The target was a bacterial cytidyltransferase-like domain-containing protein, and the binder was a 77-residue minibinder.

Target sequence: MNINDYLNDKKNRPVAVASMCADPLHHGHINIINEAKKYGNVVIGLMTDEAMEDYKRKPLIKYENRLKVIQELKSVSQVIPLNDLDFASVAKKYQFEYFLHGDDWINNVQSESRKKLIEVMRVWGGKVIDVPYTNGISSSELQKEIEFRD

Starting binder sequence: SKALEDLIKLEEKGDNVTAFDLLYRLAYSDEYKNHPKSDEKIDGFDVYSVEEDGVKMTYGIKGNKLRIYEVEEVKSN

The site combined the target's loop and helix from Pro24 to Ile30, a helical face from Asn65 to Leu73, and its C-terminal stretch from Lys144 to Arg149. The binder laid two helices across this surface and paired its third strand with that stretch. All structures and binding effects described here were inferred by computation, not observed. Each mutant was made from the incumbent, the best design so far, and compared with it.

## Glu11 and Leu26

The first mutant had leucine in place of Glu11, which rested on target Leu73, and isoleucine in place of Leu26, whose backbone hydrogen-bonded to target Lys144. It was superior by the score and became the incumbent. Leu11 touched target Leu25 as well as Leu73, Ile26 kept the backbone bond, and binder Asp15 settled against target Leu73 and Lys74. Leucine plausibly suited this greasy patch better than a carboxylate, though neither substitution was tested alone.

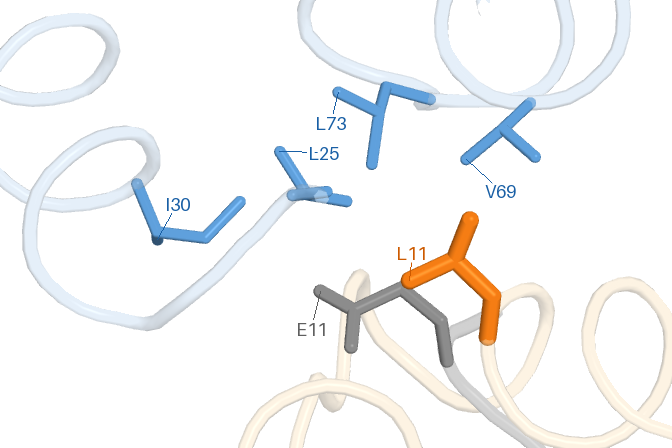
Leucine in place of Glu11 near target Leu25, Ile30, Val69 and Leu73, with the old side chain gray, the new one orange and target residues blue. Here and below, any dashes link polar atoms that lie close in one sampled model; a bond that most other predictions lack is treated as absent in the text.

## Ala27 and Leu66

Valine in place of Ala27 came with isoleucine in place of Leu66. Both original residues touched target Ile146 and made backbone bonds, the alanine with target Lys144 and the leucine with Glu145 and Glu147. The mutant scored below the incumbent. Val27 lay against target Leu60 instead, Ile66 had no lasting contact, and neighboring backbone bonds to Lys144 disappeared. Either branched side chain may have displaced the target's strand.

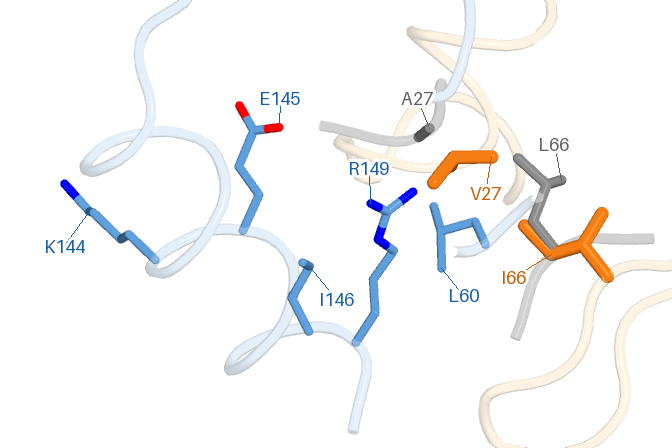
Valine in place of Ala27 and isoleucine in place of Leu66, with target Leu60 and Lys144 to Ile146.

## Asp15

Next came alanine in place of Asp15, a loop residue that hydrogen-bonded to the backbone of target Lys74 and Ser75 and to the serine's side chain. This was inferior by the score. Ala15 made no persistent contact, suggesting that the carboxylate had secured this edge of the interface.

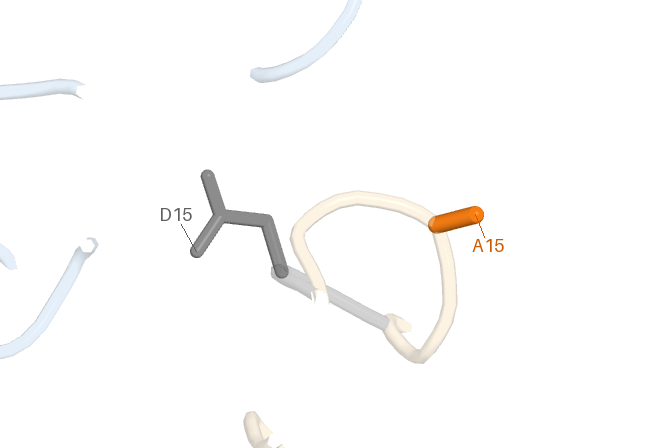
Alanine in place of Asp15, with the old binder laid onto the new pose and no target residue close enough to draw.

## Ala27

Glycine in place of Ala27 removed the methyl group lying on target Ile146. The mutant scored far below the incumbent. The backbone bond to target Lys144 survived, but the Ile146 contact did not. The methyl probably filled a small space, and glycine may also have loosened the binder's helix.

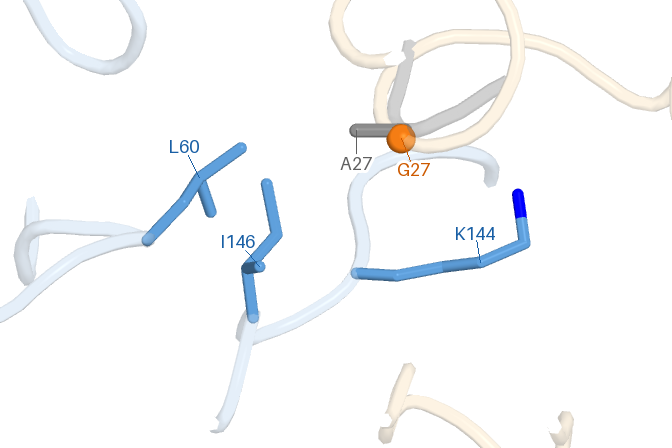
Glycine in place of Ala27, beside target Leu60, Lys144 and Ile146.

## Tyr24 and Tyr28

This mutant carried aspartate in place of Tyr24, which lay on target Pro24 and His26, and arginine in place of Tyr28, whose contacts included target Asp23, Arg57, Leu60 and Ser138. It scored above the incumbent and replaced it. Asp24 retained the tyrosine's partners. Arg28 kept Leu60 and the bond to Ser138, gave up the others, and hydrogen-bonded to the backbone of target Gly136. Arginine's reach may have helped, but the credit belonged to the pair.

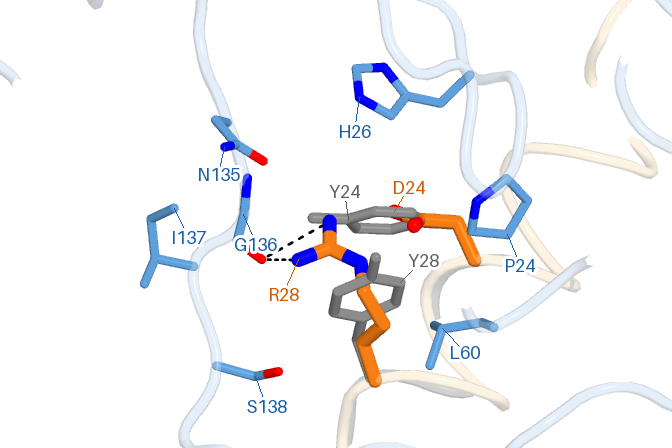
Aspartate in place of Tyr24 and arginine in place of Tyr28, with target Pro24, His26, Leu60 and Asn135 to Ser138.

## Ala27 and Arg28

Leucine in place of Ala27, next to target Ile146, was combined with isoleucine in place of Arg28, which bonded to target Gly136 and Ser138. By the score, the result was greatly inferior. No reliable binding arrangement emerged. Crowding at position 27 and lost hydrogen bonding at 28 were both possible causes.

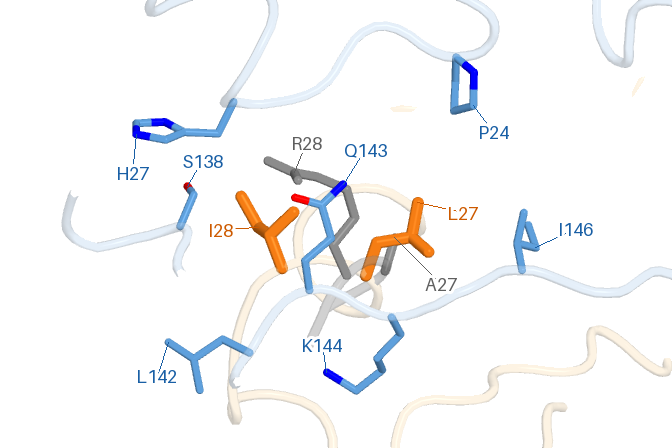
Leucine in place of Ala27 and isoleucine in place of Arg28, near target Pro24, Ser138, Lys144 and Ile146.

## Asp15 and Phe20

Here the binder had leucine in place of Asp15, the partner of target Lys74 and Ser75, and tyrosine in place of Phe20, which sat on target Leu25 and Val69. It scored far below the incumbent, and the complex could not be modelled with confidence. Leucine could not supply the aspartate's hydrogen bonds, and tyrosine may have pushed a hydroxyl into a nonpolar spot.

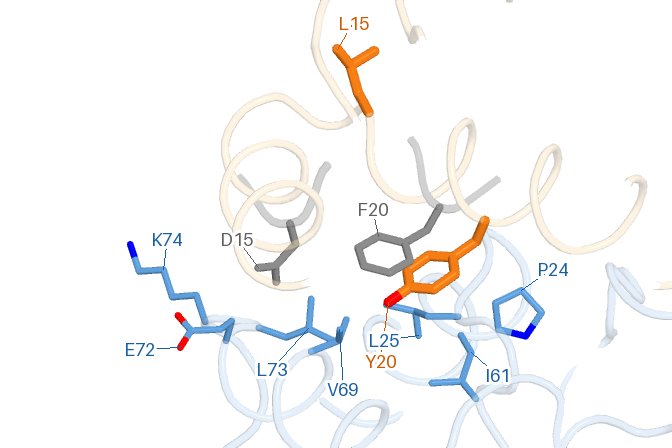
Leucine in place of Asp15 and tyrosine in place of Phe20, near target Leu25, Val69, Leu73 and Lys74.

## Arg28

Alanine in place of Arg28 shortened the side chain that reached target Leu60 and Gly136. The mutant was inferior by the score. Ala28 only grazed the target around Ile137 and Gln143, and binder Asp24 lost target His26. Length and hydrogen bonding therefore seemed useful here.

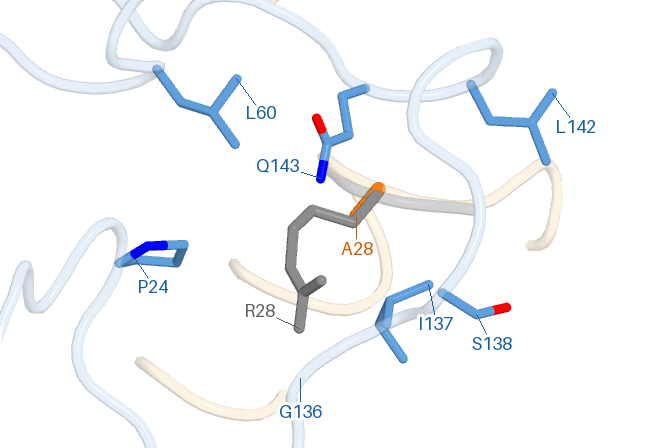
Alanine in place of Arg28, with target Leu60, Gly136, Ile137 and Gln143.

## Leu23 and Ile61

Valine in place of Leu23, which touched target Ile146, accompanied valine in place of Ile61, which touched target Lys144. The mutant scored about level with the incumbent, which stayed. Each valine kept its predecessor's partner, so slightly smaller hydrophobic residues appeared adequate.

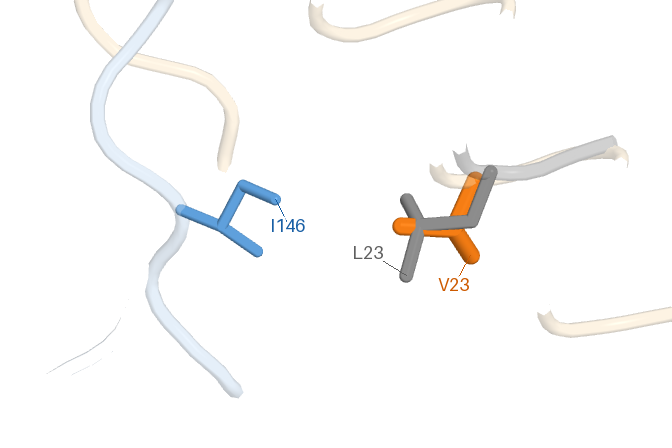
Valine in place of Leu23, beside target Ile146.

## Val17 and Phe20

The substitutions were tyrosine in place of Val17, which nestled among target Leu25, His27 and Ile30, and isoleucine in place of Phe20, which bridged target Leu25 and Val69. The score put this mutant far below the incumbent. Tyr17 lost Leu25, Ile20 traded Val69 for target His26 and Ile30, and binder Asp15 let go of target Leu73 and Lys74. Shape evidently mattered in this patch, as well as hydrophobicity.

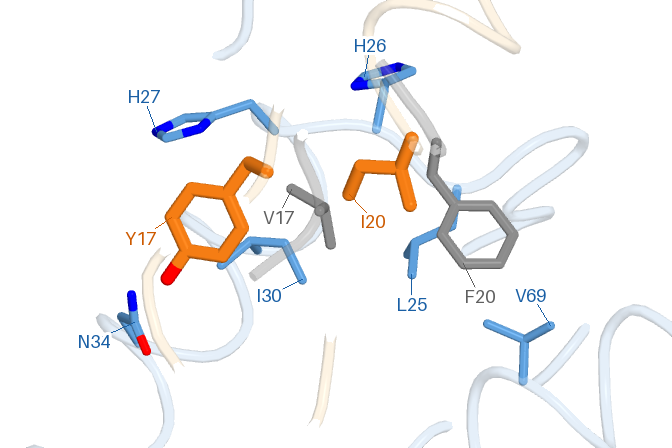
Tyrosine in place of Val17 and isoleucine in place of Phe20, with target Leu25, His26, His27, Ile30 and Val69.

## Lys65

Histidine in place of Lys65 altered a strand residue that formed salt bridges with target Glu145 and Glu147. The mutant was superior by the score and took over as incumbent. His65 hardly met the target, while binder Lys2, Ala3 and Leu23 gained contacts with target Asp150, Arg149 and Phe148, respectively. The salt bridges were apparently dispensable, but the local contacts did not explain the gain.

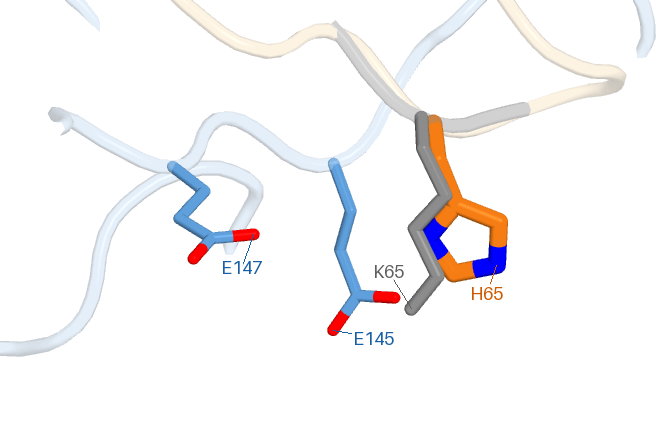
Histidine in place of Lys65, near target Glu145 and Glu147.

## Ala3 and Leu7

Serine in place of Ala3, whose backbone bonded to target Arg149, was paired with lysine in place of Leu7, which lay on target Phe148. The mutant scored far below the incumbent and yielded no dependable pose. A charge against the aromatic ring was a likely cause, though serine could also have weakened the helix.

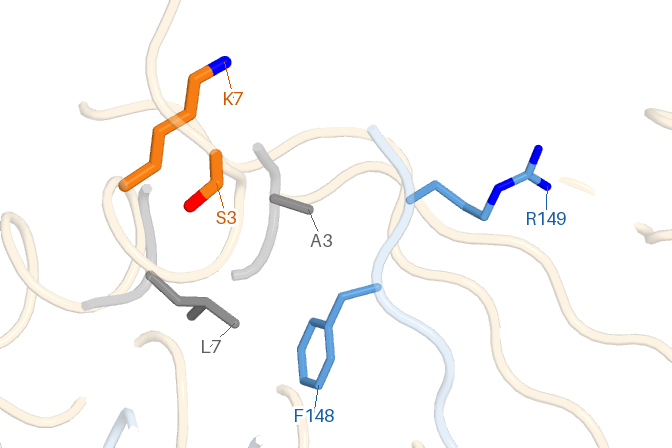
Serine in place of Ala3 and lysine in place of Leu7, laid onto the earlier design's pose beside target Phe148 and Arg149.

## Glu12 and Leu66

This mutant had aspartate in place of Glu12, whose backbone bonded to target Lys74, and glutamate in place of Leu66, which paired with the target's strand and touched its Lys144 and Ile146. It was much inferior by the score, with the binder's placement left uncertain. I suspect the new charge beside Ile146, although Asp12 could have contributed.

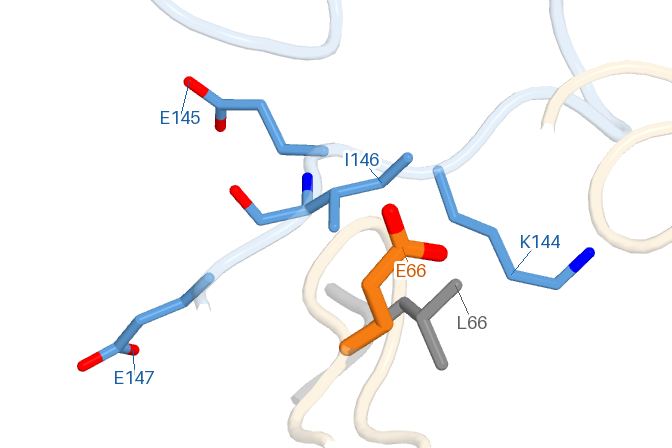
Glutamate in place of Leu66, laid onto the earlier design's pose beside target Lys144 to Glu147.

## Glu12 and Arg67

Alanine in place of Glu12, again at the backbone link to target Lys74, came with lysine in place of Arg67, which formed a salt bridge with target Glu147 close to the like-charged target Arg149. The score was essentially unchanged, and the incumbent remained. Both the backbone link and the salt bridge persisted, suggesting that position 12 did not need its carboxylate and that either cation served at 67.

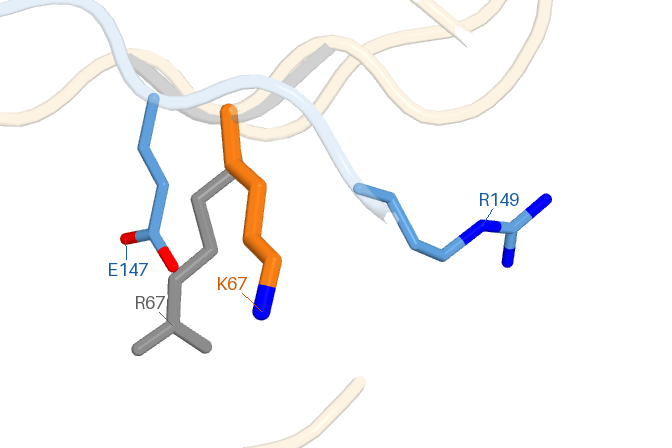
Lysine in place of Arg67, with target Glu147 and Arg149.

## Leu4 and Asp21

Tyrosine in place of Leu4, which fitted against target Asn65, Lys68 and Phe148, was joined by serine in place of Asp21, which hydrogen-bonded to the backbone and side chain of target His27. The mutant fell far below the incumbent in score. With no trustworthy model of the complex, crowding by the ring could not be distinguished from loss of the aspartate's bonds.

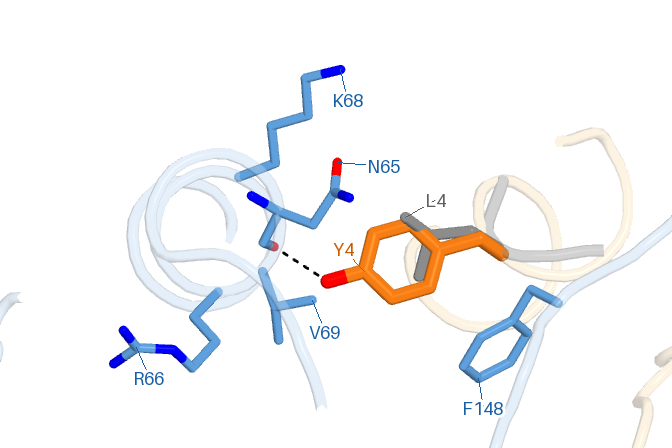
Tyrosine in place of Leu4, near target Asn65, Lys68, Val69 and Phe148.

## Ala27 and Arg28 together again

Glutamate in place of Ala27, beside target Ile146, came with serine in place of Arg28, which bonded to target Asn135, Gly136 and Ser138. The pair was greatly inferior by the score and gave no convincing pose. Glutamate probably fitted poorly in the small nonpolar space, and serine lacked arginine's reach.

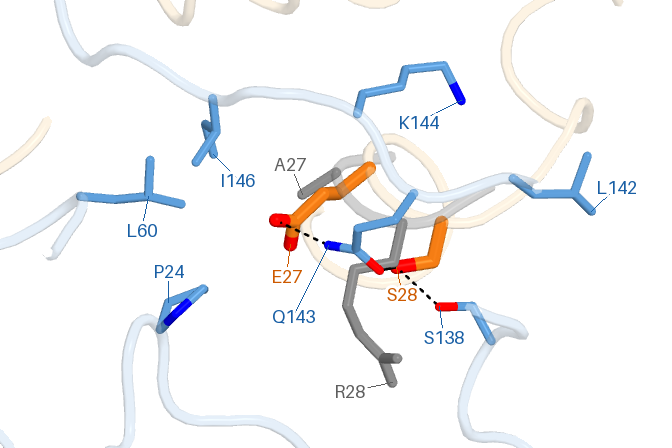
Glutamate in place of Ala27 and serine in place of Arg28, near target Leu60, Ser138, Lys144 and Ile146.

## Ala3 and Leu23

The binder received glycine in place of Ala3, the backbone partner of target Arg149, and isoleucine in place of Leu23, which touched target Ile146 and Phe148. It scored far below the incumbent. Both new residues merely brushed the target, binder Ile8 lost target Lys68 and Val69, and binder Asp21 lost its bond to the target His27 side chain. Since valine had been tolerated at 23, a helix loosened by glycine was a plausible but unproven explanation.

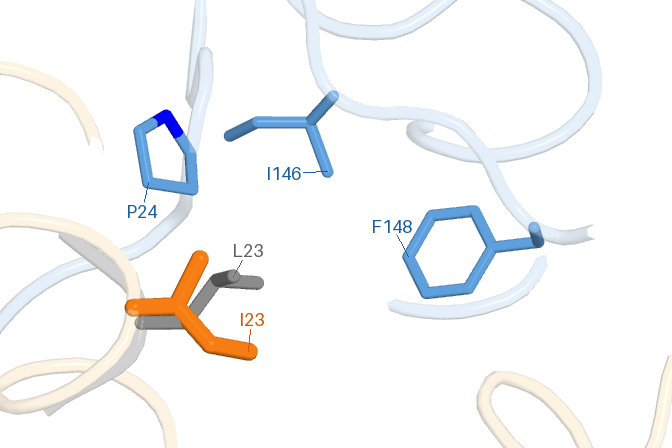
Isoleucine in place of Leu23, with target Pro24, Ile146 and Phe148.

## Arg67

Glutamine in place of Arg67 neutralized the salt-bridge partner of target Glu147. This was inferior by the score. Gln67 still hydrogen-bonded to Glu147 but no longer lay against target Arg149, and binder Ala3 lost its bond to that arginine. Taken with the lysine variant, this pointed to a preference for a long, positive side chain.

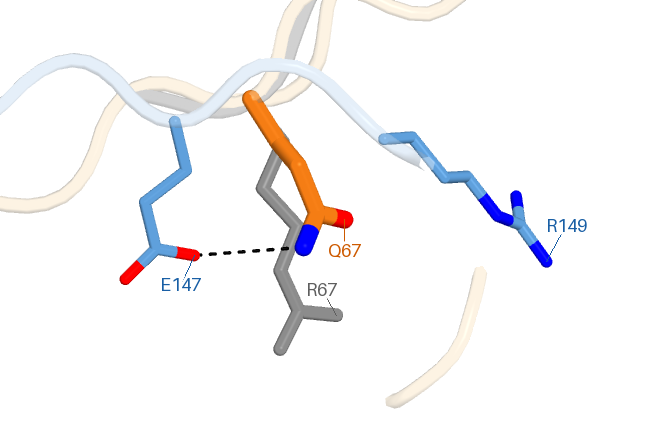
Glutamine in place of Arg67, with target Glu147 and Arg149.

## Asp21

Serine in place of Asp21 was tried alone, at the residue that touched target His26 and bonded to His27. The mutant scored far below the incumbent, and no reliable complex was predicted. Serine was probably too short, and lacked the charge, to hold the histidine. This substitution could thus account for the earlier result with Tyr4, leaving that tyrosine's effect unknown.

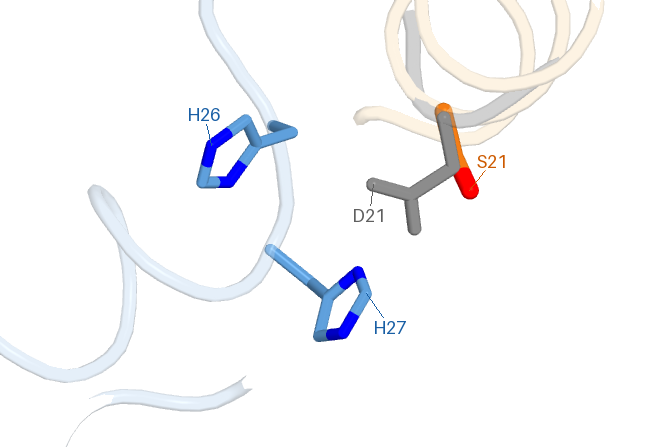
Serine in place of Asp21, beside target His26 and His27.

## What this target wants

The best design was the mutant that introduced His65, and it also carried Leu11, Asp24, Ile26 and Arg28. It scored far above the starting binder, with a confidently predicted interface.

Final binder sequence: SKALEDLIKLLEKGDNVTAFDLLDRIARSDEYKNHPKSDEKIDGFDVYSVEEDGVKMTYGIKGNHLRIYEVEEVKSN

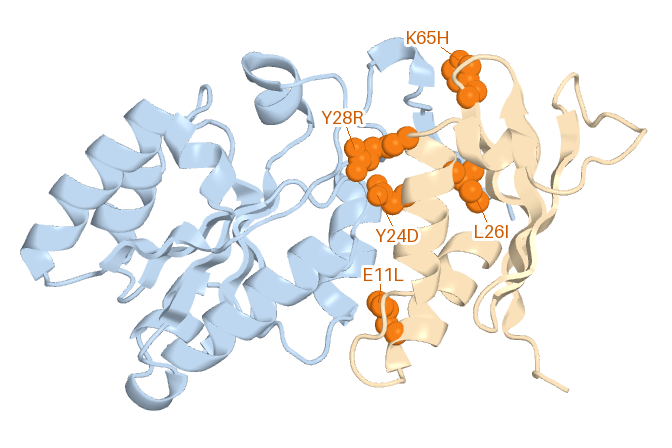
The final complex, with the target pale blue, the binder pale orange and side chains that differ from the start as orange spheres.

The predictions favored a well-fitted hydrophobic center, with binder Leu11, Val17 and Phe20 on the patch formed by target Leu25, Ile30, Val69 and Leu73, and binder Leu4, Leu7, Leu23 and Leu66 around target Ile146 and Phe148. Much of that evidence came from paired substitutions. Position 27 did best with alanine, while binder residues 64, 66 and 68 paired their backbone with the target's strand.

Single substitutions supported the polar anchors: aspartate at 21 for target His27, aspartate at 15 for target Lys74 and Ser75, arginine at 28 for the target loop around Gly136, and a positive charge at 67 for target Glu147. Position 65 needed no salt bridge, and alanine at 12 and valine at 61 appeared tolerable. The predictions argued against shortening the anchors, putting glycine in the contacting helices, enlarging position 27, reshaping Phe20, or placing charges against target Ile146 and Phe148.